# Reading a Helical Minibinder Against 2-Hydroxychromene-2-carboxylate Isomerase

The surface covered here is a greasy groove with a positively charged rim. Methionine, proline and phenylalanine side chains line its floor, while lysines and arginines stand around it. It belongs to 2-hydroxychromene-2-carboxylate isomerase from Pseudomonadota, a bacterial enzyme of aromatic compound breakdown. The binder is an 82-residue minibinder. Its structures and the direction of every change in binding come from computation, and no measurement has confirmed them.

Target sequence: MRVNKTVDFYFDFSSPYGYFSSEVMDEFSQRCNCEINWRPYVMGAVMKLTGRKPLVQIPMVNEYSARDLDRVARYHQIEFSVPSVFPISSVAPSRAFYWIRDEYGSEKAKQFAQATFRAYFANNLNTSKPSAVVEVATDLDFDSNAVNDALENPDIKLKVREETDRAIERGVFGSPFFIVDDEPFWGHDRLNHVESWLESGGW

Starting binder sequence: MKKISADEFVLSKAREFVKILGDDDDDEEENEEFAEFFAEAYREVFQEKGLYDPDDGLIDGDEVDEANELLKQLNRAFVLRF

The predicted pose of the binder on its target:
């Protein structure tokens, strides 16, 4: 390796395109020989800063989005349906993610994020509920009482707020969002540009 | 038929949506300002769909289910375009 290649992968656990990206990140990391930093954040804080005039074309936007979600899922062979409760709070899974990362490292936290996304978008589990987050973590052999305690831990709550504030400072305004050497890329459909940027060093 | 205030209805629903999007210890004044942004968006769409008359600001109580379904579509669009 001539260059240390790292990609920051910012996402909100309620983002369907964040889920699609999460499902391709391991293959992307291997193909591009890069390290992926998984960074869940809370979208409401970002939306407060970027909120604008109402969407006047809501029916057309919703129709296109439904078609595109199905199409992207088929393209990647990813199990997906829009959950019965959508959107939901991403706070609980984000807290659990950072606690797991602190206690067990990035690989275990990534595995938890992958399972959490699948529980929500493939299996219709409402992951806004602390009990659902504990269930996902317990299926991955984390201690249920420790995860429950982490969700109420003030230091973990602060960690999620700090990571969300950092995303804002770096200009994150959507999910998924990728940053490579301070160069931002918004959206799952920008991963091909992220790959080219890693290979060339930019253009 | 019972009518309800459009302003009260949309603001109540906007507050719910802001709580979903945010954190449980967020600043209340910032959340209220954020809720007012969504409430304004909700009112504009309700007016376009004929769910309330801007002259009296009322929603027909029989149309609450339709209003709620429209709000689900709006909130979905806000998140999907994010």
């Amino acid at each position: 390796m001539r260059v240390n290649k790292t990609v920051d992968f910012y996402f909100d656990f309620s983002s369907p395109y964040g889920y699609f990206s999460s499902e391709v990140m391991d293959e992307f990391s291997q193909r591009c020989n890069c390290e992926i930093n998984w960074r869940p954040y809370v979208m409401g804080a970002v939306m407060k800063l970027t909120g604008r005039k109402p969407l006047v074309q809501i029916p057309m936007v919703n129709e296109y989005s439904a078609r595109d979600l199905d199409r992207v899922a088929r393209y990647h062979q990813i199990e997906f349906s829009v959950p019965s409760v959508f959107p939901i709070s991403s706070v609980a899974p984000s807290r659990a993610f950072y606690w797991i990362r602190d206690e067990y490292g990035s690989e275990k936290a990534k595995q938890f994020a992958q399972a959490t996304f699948r529980a929500y978008f493939a299996n219709n589990l409402n992951t806004s509920k602390p009990s659902a987050v504990v269930e996902v973590a317990t299926d991955l052999d984390f201690d249920s009482n420790a995860v429950n305690d982490a969700l109420e831990n003030p230091d973990i709550k602060l960690k999620v707020r700090e990571e969300t504030d950092r995303a804002i400072e770096r200009g994150v305004f959507g999910s998924p969002f990728f940053i490579v050497d301070d160069e931002p890329f918004w959206g799952h459909d920008r991963l091909n540009h992220v790959e080219s940027w890693l290979e060339s060093g930019g253009w | 038929m019972k009518k309800i205030s459009a302003d009260e209805f949309v603001l109540s629903k906007a507050r719910e949506f802001v709580k979903i999007l945010g954190d449980d210890d967020d600043d209340e004044e910032e959340n209220e300002e954020f809720a007012e942004f969504f409430a304004e968006a909700y009112r504009e769409v309700f007016q376009e769909k004929g769910l309330y008359d801007p002259d009296d600001g009322l929603i027909d109580g029989d149309e609450v289910d339709e209003a709620n379904e429209l709000l689900k579509q709006l909130n979905r669009a806000f998140v999907l375009r994010f």

Three binder helices meet the target. Helix 1 lays F17, I20 and L21 against target residues P87, I88, M43 and M47, and runs into an acidic loop, D23 to D26, that faces target residues K48, R95 and R161. Helix 2 crosses target residues M47 to P54. Helix 3 brings V79 and L80 to target residues F86, P16 and L69, and the chain ends with F82 tucked among M43, M47 and F173 of the target. Each variant below is compared with the incumbent, the best design so far.

## L21→I

L21, near the end of helix 1, packs on target residues M43 and M47, and its backbone hydrogen-bonds with the backbone of G44. The mutation keeps the side chain's size and greasiness but moves its branch point.

Note: L21→I is expected to leave the complex with the target essentially unchanged, so the incumbent stays. I21 rests on M43 and G44 and keeps the backbone bond. Two hydrophobic side chains of equal size probably serve this spot about equally well.

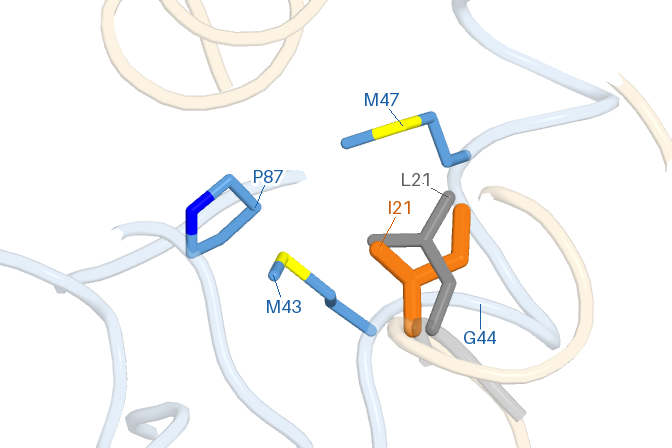
Close-up of L21→I beside target residues M43, G44, M47 and P87, with the old side chain gray, the new one orange and the target's residues blue. Dashes in these pictures mark polar contacts in a single prediction; the text goes by what most predictions agree on, which may be fewer bonds.

## L21→K + D23→T + D25→S

This variant puts a positive charge at L21, which sits on M43 and M47, and removes two acids from the loop. D23 packs on target residue V91 and forms salt bridges with R95 and R161; D25 pairs with R161 as well.

Once the three mutations are introduced, the predicted interaction between this binder and the target weakens greatly. The incumbent stays. None of the new side chains can be placed reliably, so their contacts cannot be read. A likely reason is charge: the variant gives up acids and adds a lysine against a basic surface. The three effects cannot be separated.

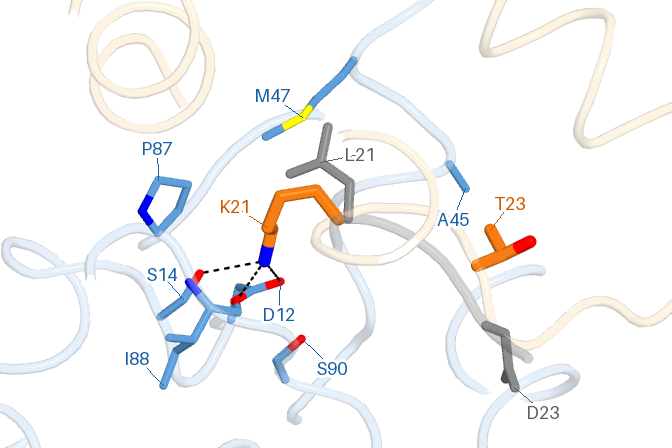
Close-up of L21→K and D23→T near target residues D12, S14, A45, M47, P87, I88 and S90.

## V79→I

V79, on helix 3, packs on target residues M43, F86 and P87. Isoleucine adds one carbon to the same branched, hydrophobic shape.

If V79→I is tested, it should come out about level with the incumbent, which is retained. I79 packs on M47 and P87. Elsewhere F82 gains contact with R52, while L80 loses F86. The extra carbon seems to trade contacts rather than add to them.

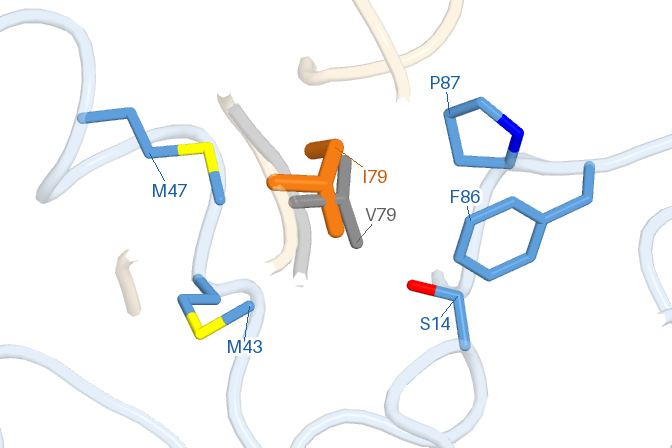
Close-up of V79→I with target residues S14, M43, M47, F86 and P87.

## A41→G

A41 sits midway along helix 2, where its small methyl group packs on target residue P54. Glycine removes that methyl.

By prediction, A41→G leaves the binder a stronger binder, and the variant becomes the new incumbent. G41 itself only grazes K53 and P54, but F38 now packs on K53 and E48 on V56. Perhaps the smaller residue lets its neighbors on the helix settle closer, though glycine usually makes a helix less stable.

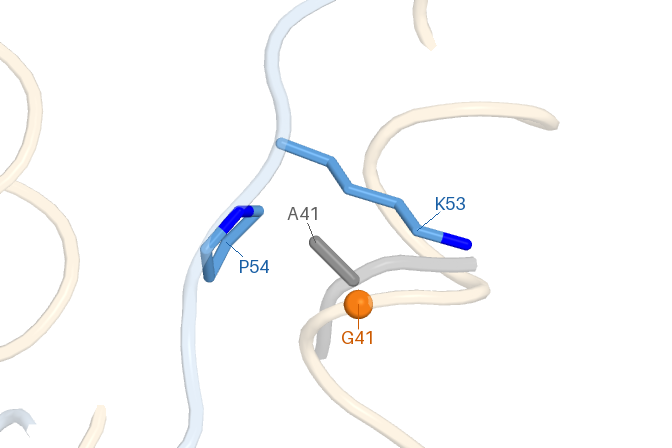
Close-up of A41→G facing target residues K53 and P54.

## Q73→E + F78→W

Both positions lie on helix 3. Q73 makes a backbone hydrogen bond to target residue N62, and F78 packs on M47, R52 and K53. The variant gives the first a negative charge and the second a larger aromatic ring.

Note: Q73→E + F78→W is expected to leave the complex with the target roughly as it was, and the incumbent stays. E73 has no lasting contact with the target, and W78 keeps only M47. The contacts shrink without a matching predicted loss, so they do not explain the result.

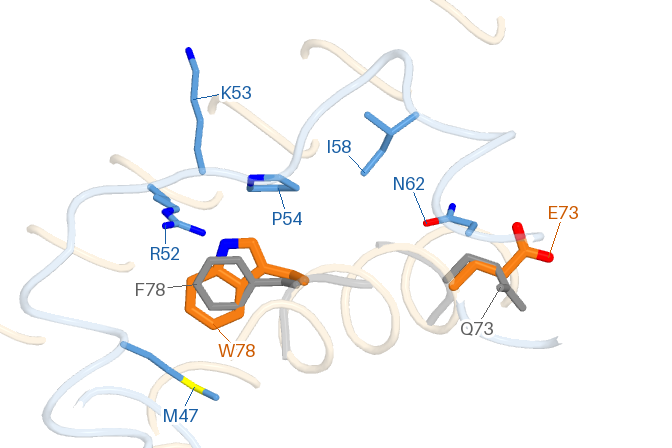
Close-up of F78→W and Q73→E around target residues M47, R52, K53, P54, I58 and N62.

## E44→M + V79→I + L80→Y

E44, on helix 2, forms a salt bridge with target residue K53. On helix 3, V79 packs on M47 and P87, and L80 packs on P16. The variant replaces the acid with a hydrophobic residue, repeats V79→I and puts a polar-tipped ring at position 80.

Once these mutations are introduced, the interaction is predicted to weaken, and the incumbent is kept. M44 finds no steady partner, I79 adds F86, and Y80 leaves P16 for S65, L69 and F86. Losing the charge pair with K53 is one plausible cost. Since V79→I alone is close to neutral, suspicion falls on the other two mutations, without deciding between them.

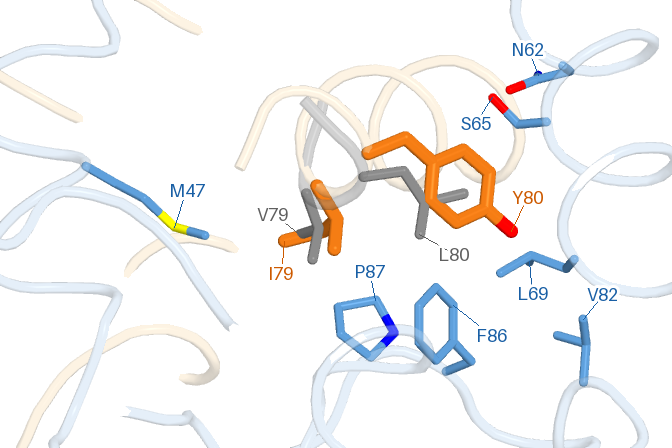
Close-up of L80→Y and V79→I among target residues M47, N62, S65, L69, V82, F86 and P87.

## V18→D + V79→I + F82→L

V18, on helix 1, lies only near target residue K48. V79 packs on M47 and P87. F82, at the chain's end, packs on M43, M47, T50 and R52, while its backbone hydrogen-bonds to S175 and W186. The variant adds an acid, repeats V79→I and swaps the terminal ring for leucine.

If this combination is tested, it should come out far behind the incumbent, which remains in place. D18 does gain a salt bridge with K48, and L82 keeps both backbone bonds, but its side chain packs only on M47. The likeliest loss is the aromatic ring's broad contact, though the mixture does not prove it.

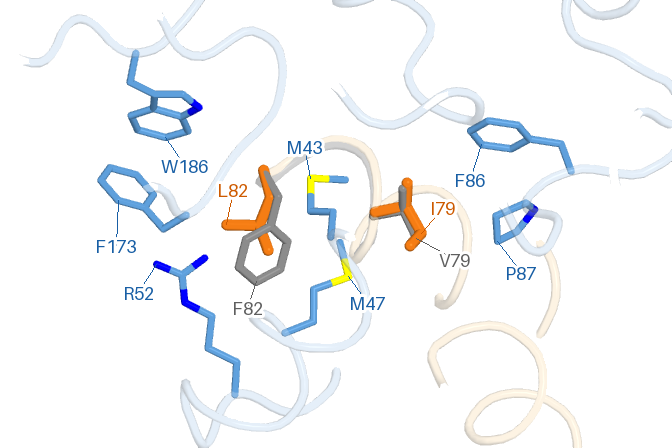
Close-up of F82→L and V79→I near target residues M43, M47, R52, F86, P87, F173 and W186.

## G22→D

G22 opens the acidic loop and lies close to target residues V42, K48, S89 and V91 without packing firmly on any of them. The mutation adds another negative charge.

G22→D leaves the binder about as good a binder as before, by prediction, so the incumbent stays. D22 packs on V42 and forms a salt bridge with R161. Meanwhile D23 loses R95, D24 loses K157, and D25 exchanges R161 for K48. The new acid appears to redistribute charge pairs more than add to them.

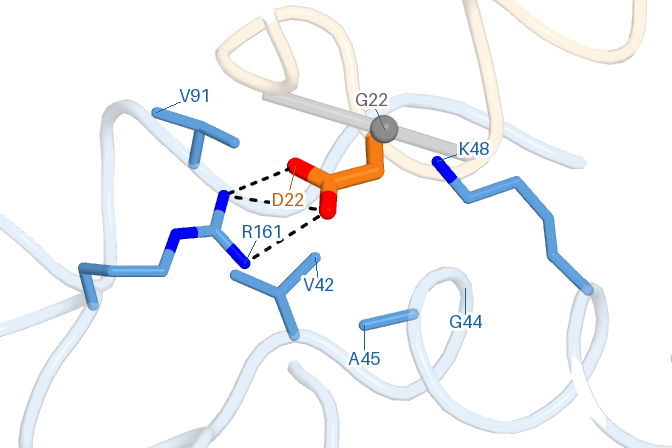
Close-up of G22→D by target residues V42, G44, A45, K48, V91 and R161.

## F34→W + F38→I

Both residues sit on helix 2. F34 packs on target residue K48, and F38 on K53 and P54. One ring becomes larger; the other becomes a compact aliphatic side chain.

Note: F34→W + F38→I is expected to strengthen the complex with the target, and this variant is the new incumbent. W34 reaches G44, M47 and K48, while I38 keeps P54. E30 also gains a salt bridge with K48. The wider tryptophan surface probably suits this stretch of methionine and lysine, but the two mutations share the credit.

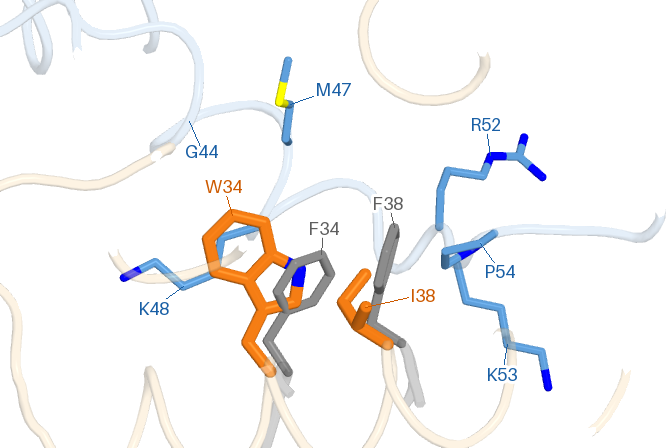
Close-up of F34→W and F38→I over target residues G44, M47, K48, R52, K53 and P54.

## F37→D + L80→W

F37, on helix 2, packs on target residues G51, R52 and K53. L80, on helix 3, packs on P16. The variant offers an acid to the basic pair and a large ring to the groove.

Once F37→D + L80→W is introduced, the interaction is predicted to weaken, and the incumbent stands. D37 hardly meets K53 and forms no salt bridge. W80 spreads over P16, S65, A66, L69, V82 and F86, yet E44 loses its salt bridge with K53. The bulky ring may fit only by disturbing the rest of the interface.

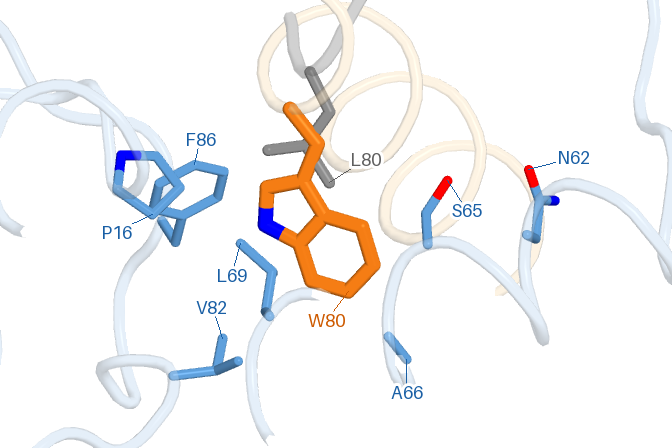
Close-up of L80→W among target residues P16, N62, S65, A66, L69, V82 and F86.

## D24→F + L80→M

D24, in the acidic loop, forms a salt bridge with target residue R95, and L80 packs on P16. The variant replaces the acid with a ring and the leucine with a longer, flexible side chain.

If D24→F + L80→M is tested, it should come out behind the incumbent, which is unchanged. F24 packs on V42, V160, R161 and T164, and M80 on P16, Y17 and L69. The salt bridges from both D24 and D23 to R95 are gone. New greasy contact probably does not repay that lost charge pairing, though M80 may also contribute.

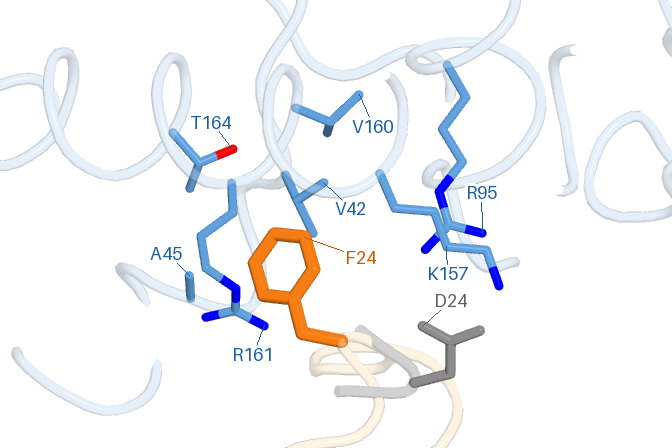
Close-up of D24→F near target residues V42, A45, R95, K157, V160, R161 and T164.

## F78→I + F82→I

F78, on helix 3, packs on target residues M47, R52, K53 and P54. F82 packs on M43, M47, T50 and R52 and holds S175 and W186 through its backbone. Both rings become isoleucine.

The pair of mutations leaves the binder a much weaker binder, according to the prediction, and the incumbent stays. I78 keeps only P54. I82 retains its backbone bonds and packs on M43, M47 and G174, but loses T50 and R52. Smaller, nonaromatic side chains probably cover less of this surface; which loss matters more is unresolved.

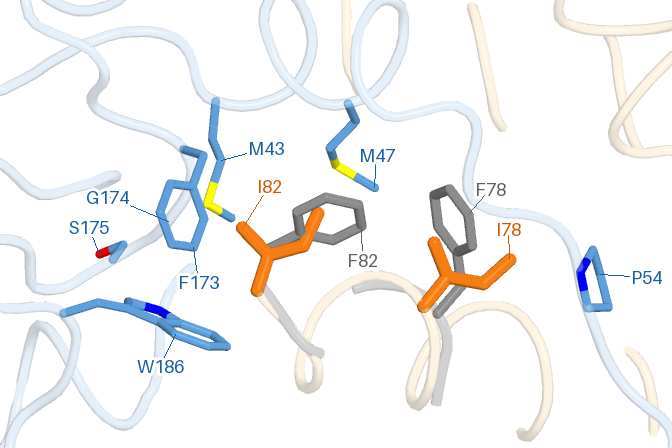
Close-up of F82→I and F78→I with target residues M43, M47, P54, F173, G174, S175 and W186.

## N75→S

N75, on helix 3, lies at the edge of the interface, just within reach of target residue P87. Serine is smaller and still polar.

Note: N75→S is expected to weaken the complex with the target, and the incumbent is kept. S75 makes no steady contact. L74 gains I58, and V45 loses L55. These small shifts do not account for the result.

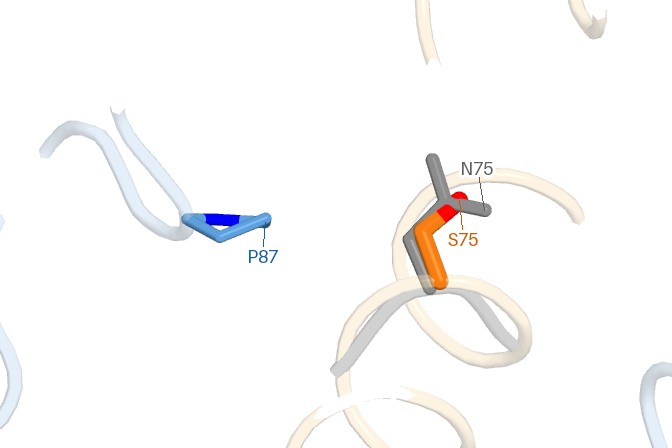
Close-up of N75→S near target residue P87.

## F82→N

Here F82 changes alone. Its ring packs on target residues M43, M47, T50 and R52, and its backbone bonds to S175 and W186. Asparagine is smaller and polar.

Once F82→N is introduced, the predicted interaction between this binder and the target weakens greatly, so the incumbent stays. N82 keeps the backbone bonds and gains a hydrogen bond to R52, but of the old packing only M43 remains. One polar bond probably cannot replace a hydrophobic ring here.

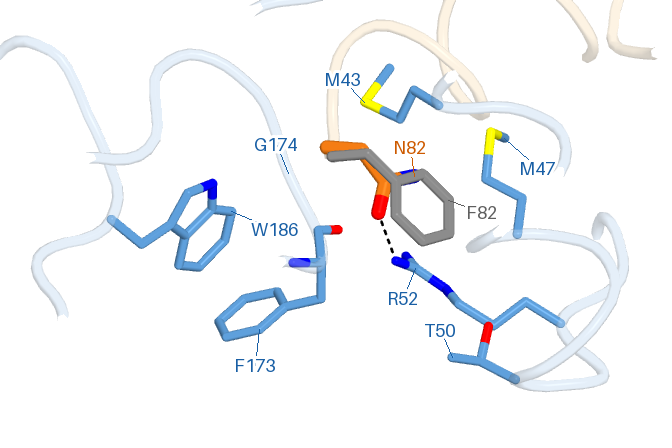
Close-up of F82→N among target residues M43, M47, T50, R52, F173, G174 and W186.

## L80→V

L80 packs on target residue P16 from helix 3. Valine is one carbon shorter and branches closer to the backbone.

If L80→V is tested, it should come out far behind the incumbent, which holds its place. V80 still touches P16 and adds Y17 and F86, so its own contacts do not explain the drop. Across the interface, however, W34 loses G44, F37 loses G51 and I38 loses P54. The shorter side chain may let the helices shift.

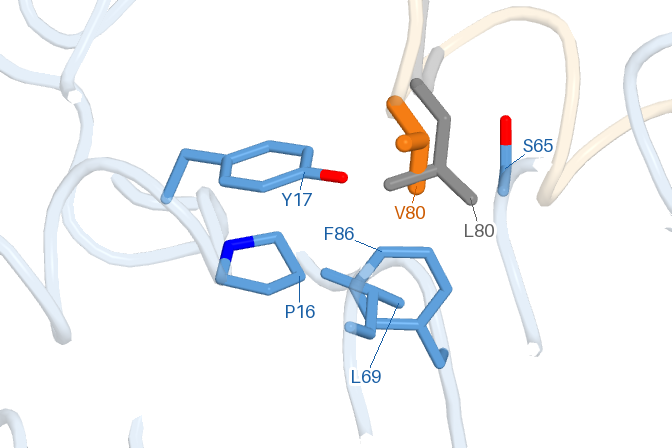
Close-up of L80→V by target residues P16, Y17, S65, L69 and F86.

## F37→Q + L74→A + A77→Q

F37, on helix 2, packs on target residues G51, R52 and K53. On helix 3, L74 packs on Q57, and A77 lies near N62. The variant makes two positions polar and trims a third.

Together, F37→Q + L74→A + A77→Q leave the binder a stronger binder, again by prediction, and the variant becomes the incumbent. Q37 only skims G51 and K53, and A74 still packs on Q57. Q77 packs on N62 and hydrogen-bonds to S65. That match of polar side chains is a plausible source of the gain, but no variant isolates it.

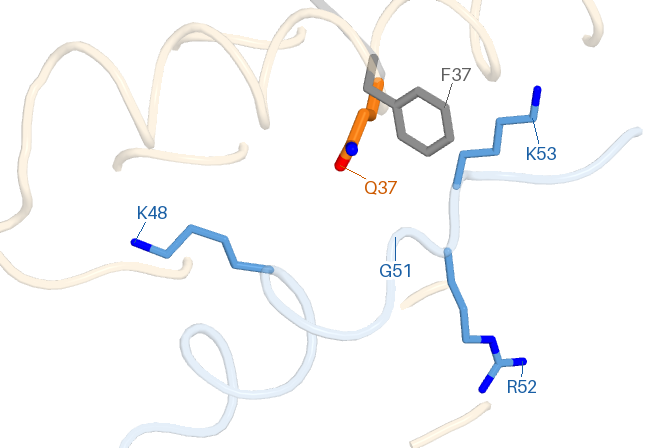
Close-up of F37→Q near target residues K48, G51, R52 and K53.

## D23→Q + E48→D + F82→G

D23 packs on target residue V91 and forms salt bridges with R95 and R161. E48, on helix 2, packs on V56. F82 packs on M43, M47 and R52. The variant removes a charge, shortens an acid and deletes the terminal ring.

Note: this combination is expected to weaken the complex with the target, and the incumbent remains. Q23 packs on V42 and R161 without a salt bridge, D48 still meets V56, and G82 keeps only its backbone bonds. Losing both a charge and a ring is the likely cost, in unknown proportions.

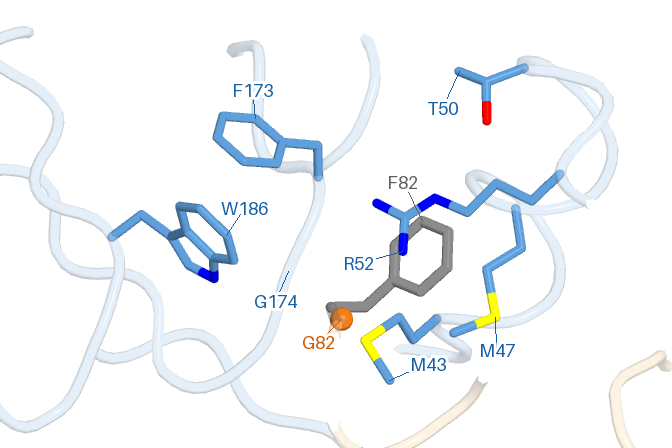
Close-up of F82→G with target residues M43, M47, T50, R52, F173, G174 and W186.

## The design that stands

The best design is the one carrying A41→G, F34→W, F38→I, F37→Q, L74→A and A77→Q. It is predicted to bind far better than the starting binder, and its modelled interface is confident.

Final binder sequence: MKKISADEFVLSKAREFVKILGDDDDDEEENEEWAEQIAEGYREVFQEKGLYDPDDGLIDGDEVDEANELLKQANRQFVLRF

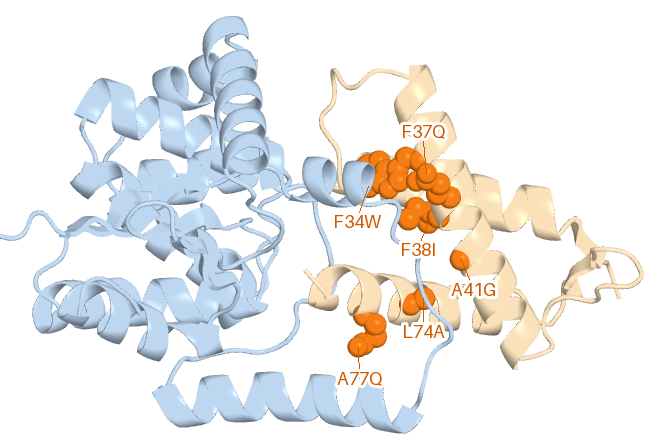
The whole final complex, with the target pale blue, the binder pale orange and the side chains that differ from the start shown as orange spheres.

## What this target wants from a binder

The predictions favor a large aromatic side chain at binder position 82, against target residues M43, M47 and R52. Asparagine alone costs much there, and leucine, isoleucine and glycine all appear in weaker combinations. Every one of them keeps the backbone bonds to S175 and W186, so those bonds do not suffice.

Position 80 favors leucine, beside target residues P16 and L69. Valine alone is far worse, while tyrosine, tryptophan and methionine occur only in weaker mixtures. Wider contact at this position is no guarantee of better predicted binding.

The loop from D23 to D26 should stay acidic, facing target residues K48, R95 and R161. Variants that remove its acids all fall behind, though always alongside other mutations, and adding one more acid at position 22 brings no clear gain.

Helix 2 favors a small residue at position 41. Tryptophan at 34 and isoleucine at 38 look favorable as a pair. On helix 3, glutamine at 77 suits target residues N62 and S65, with its credit shared with changes at 37 and 74. Positions 21 and 79 tolerate a swap between similar hydrophobic residues, while a lysine at 21 appears only in a much weaker combination. The main things to avoid are trading away the ring at 82, reshaping position 80, and giving up negative charge where the target is positive.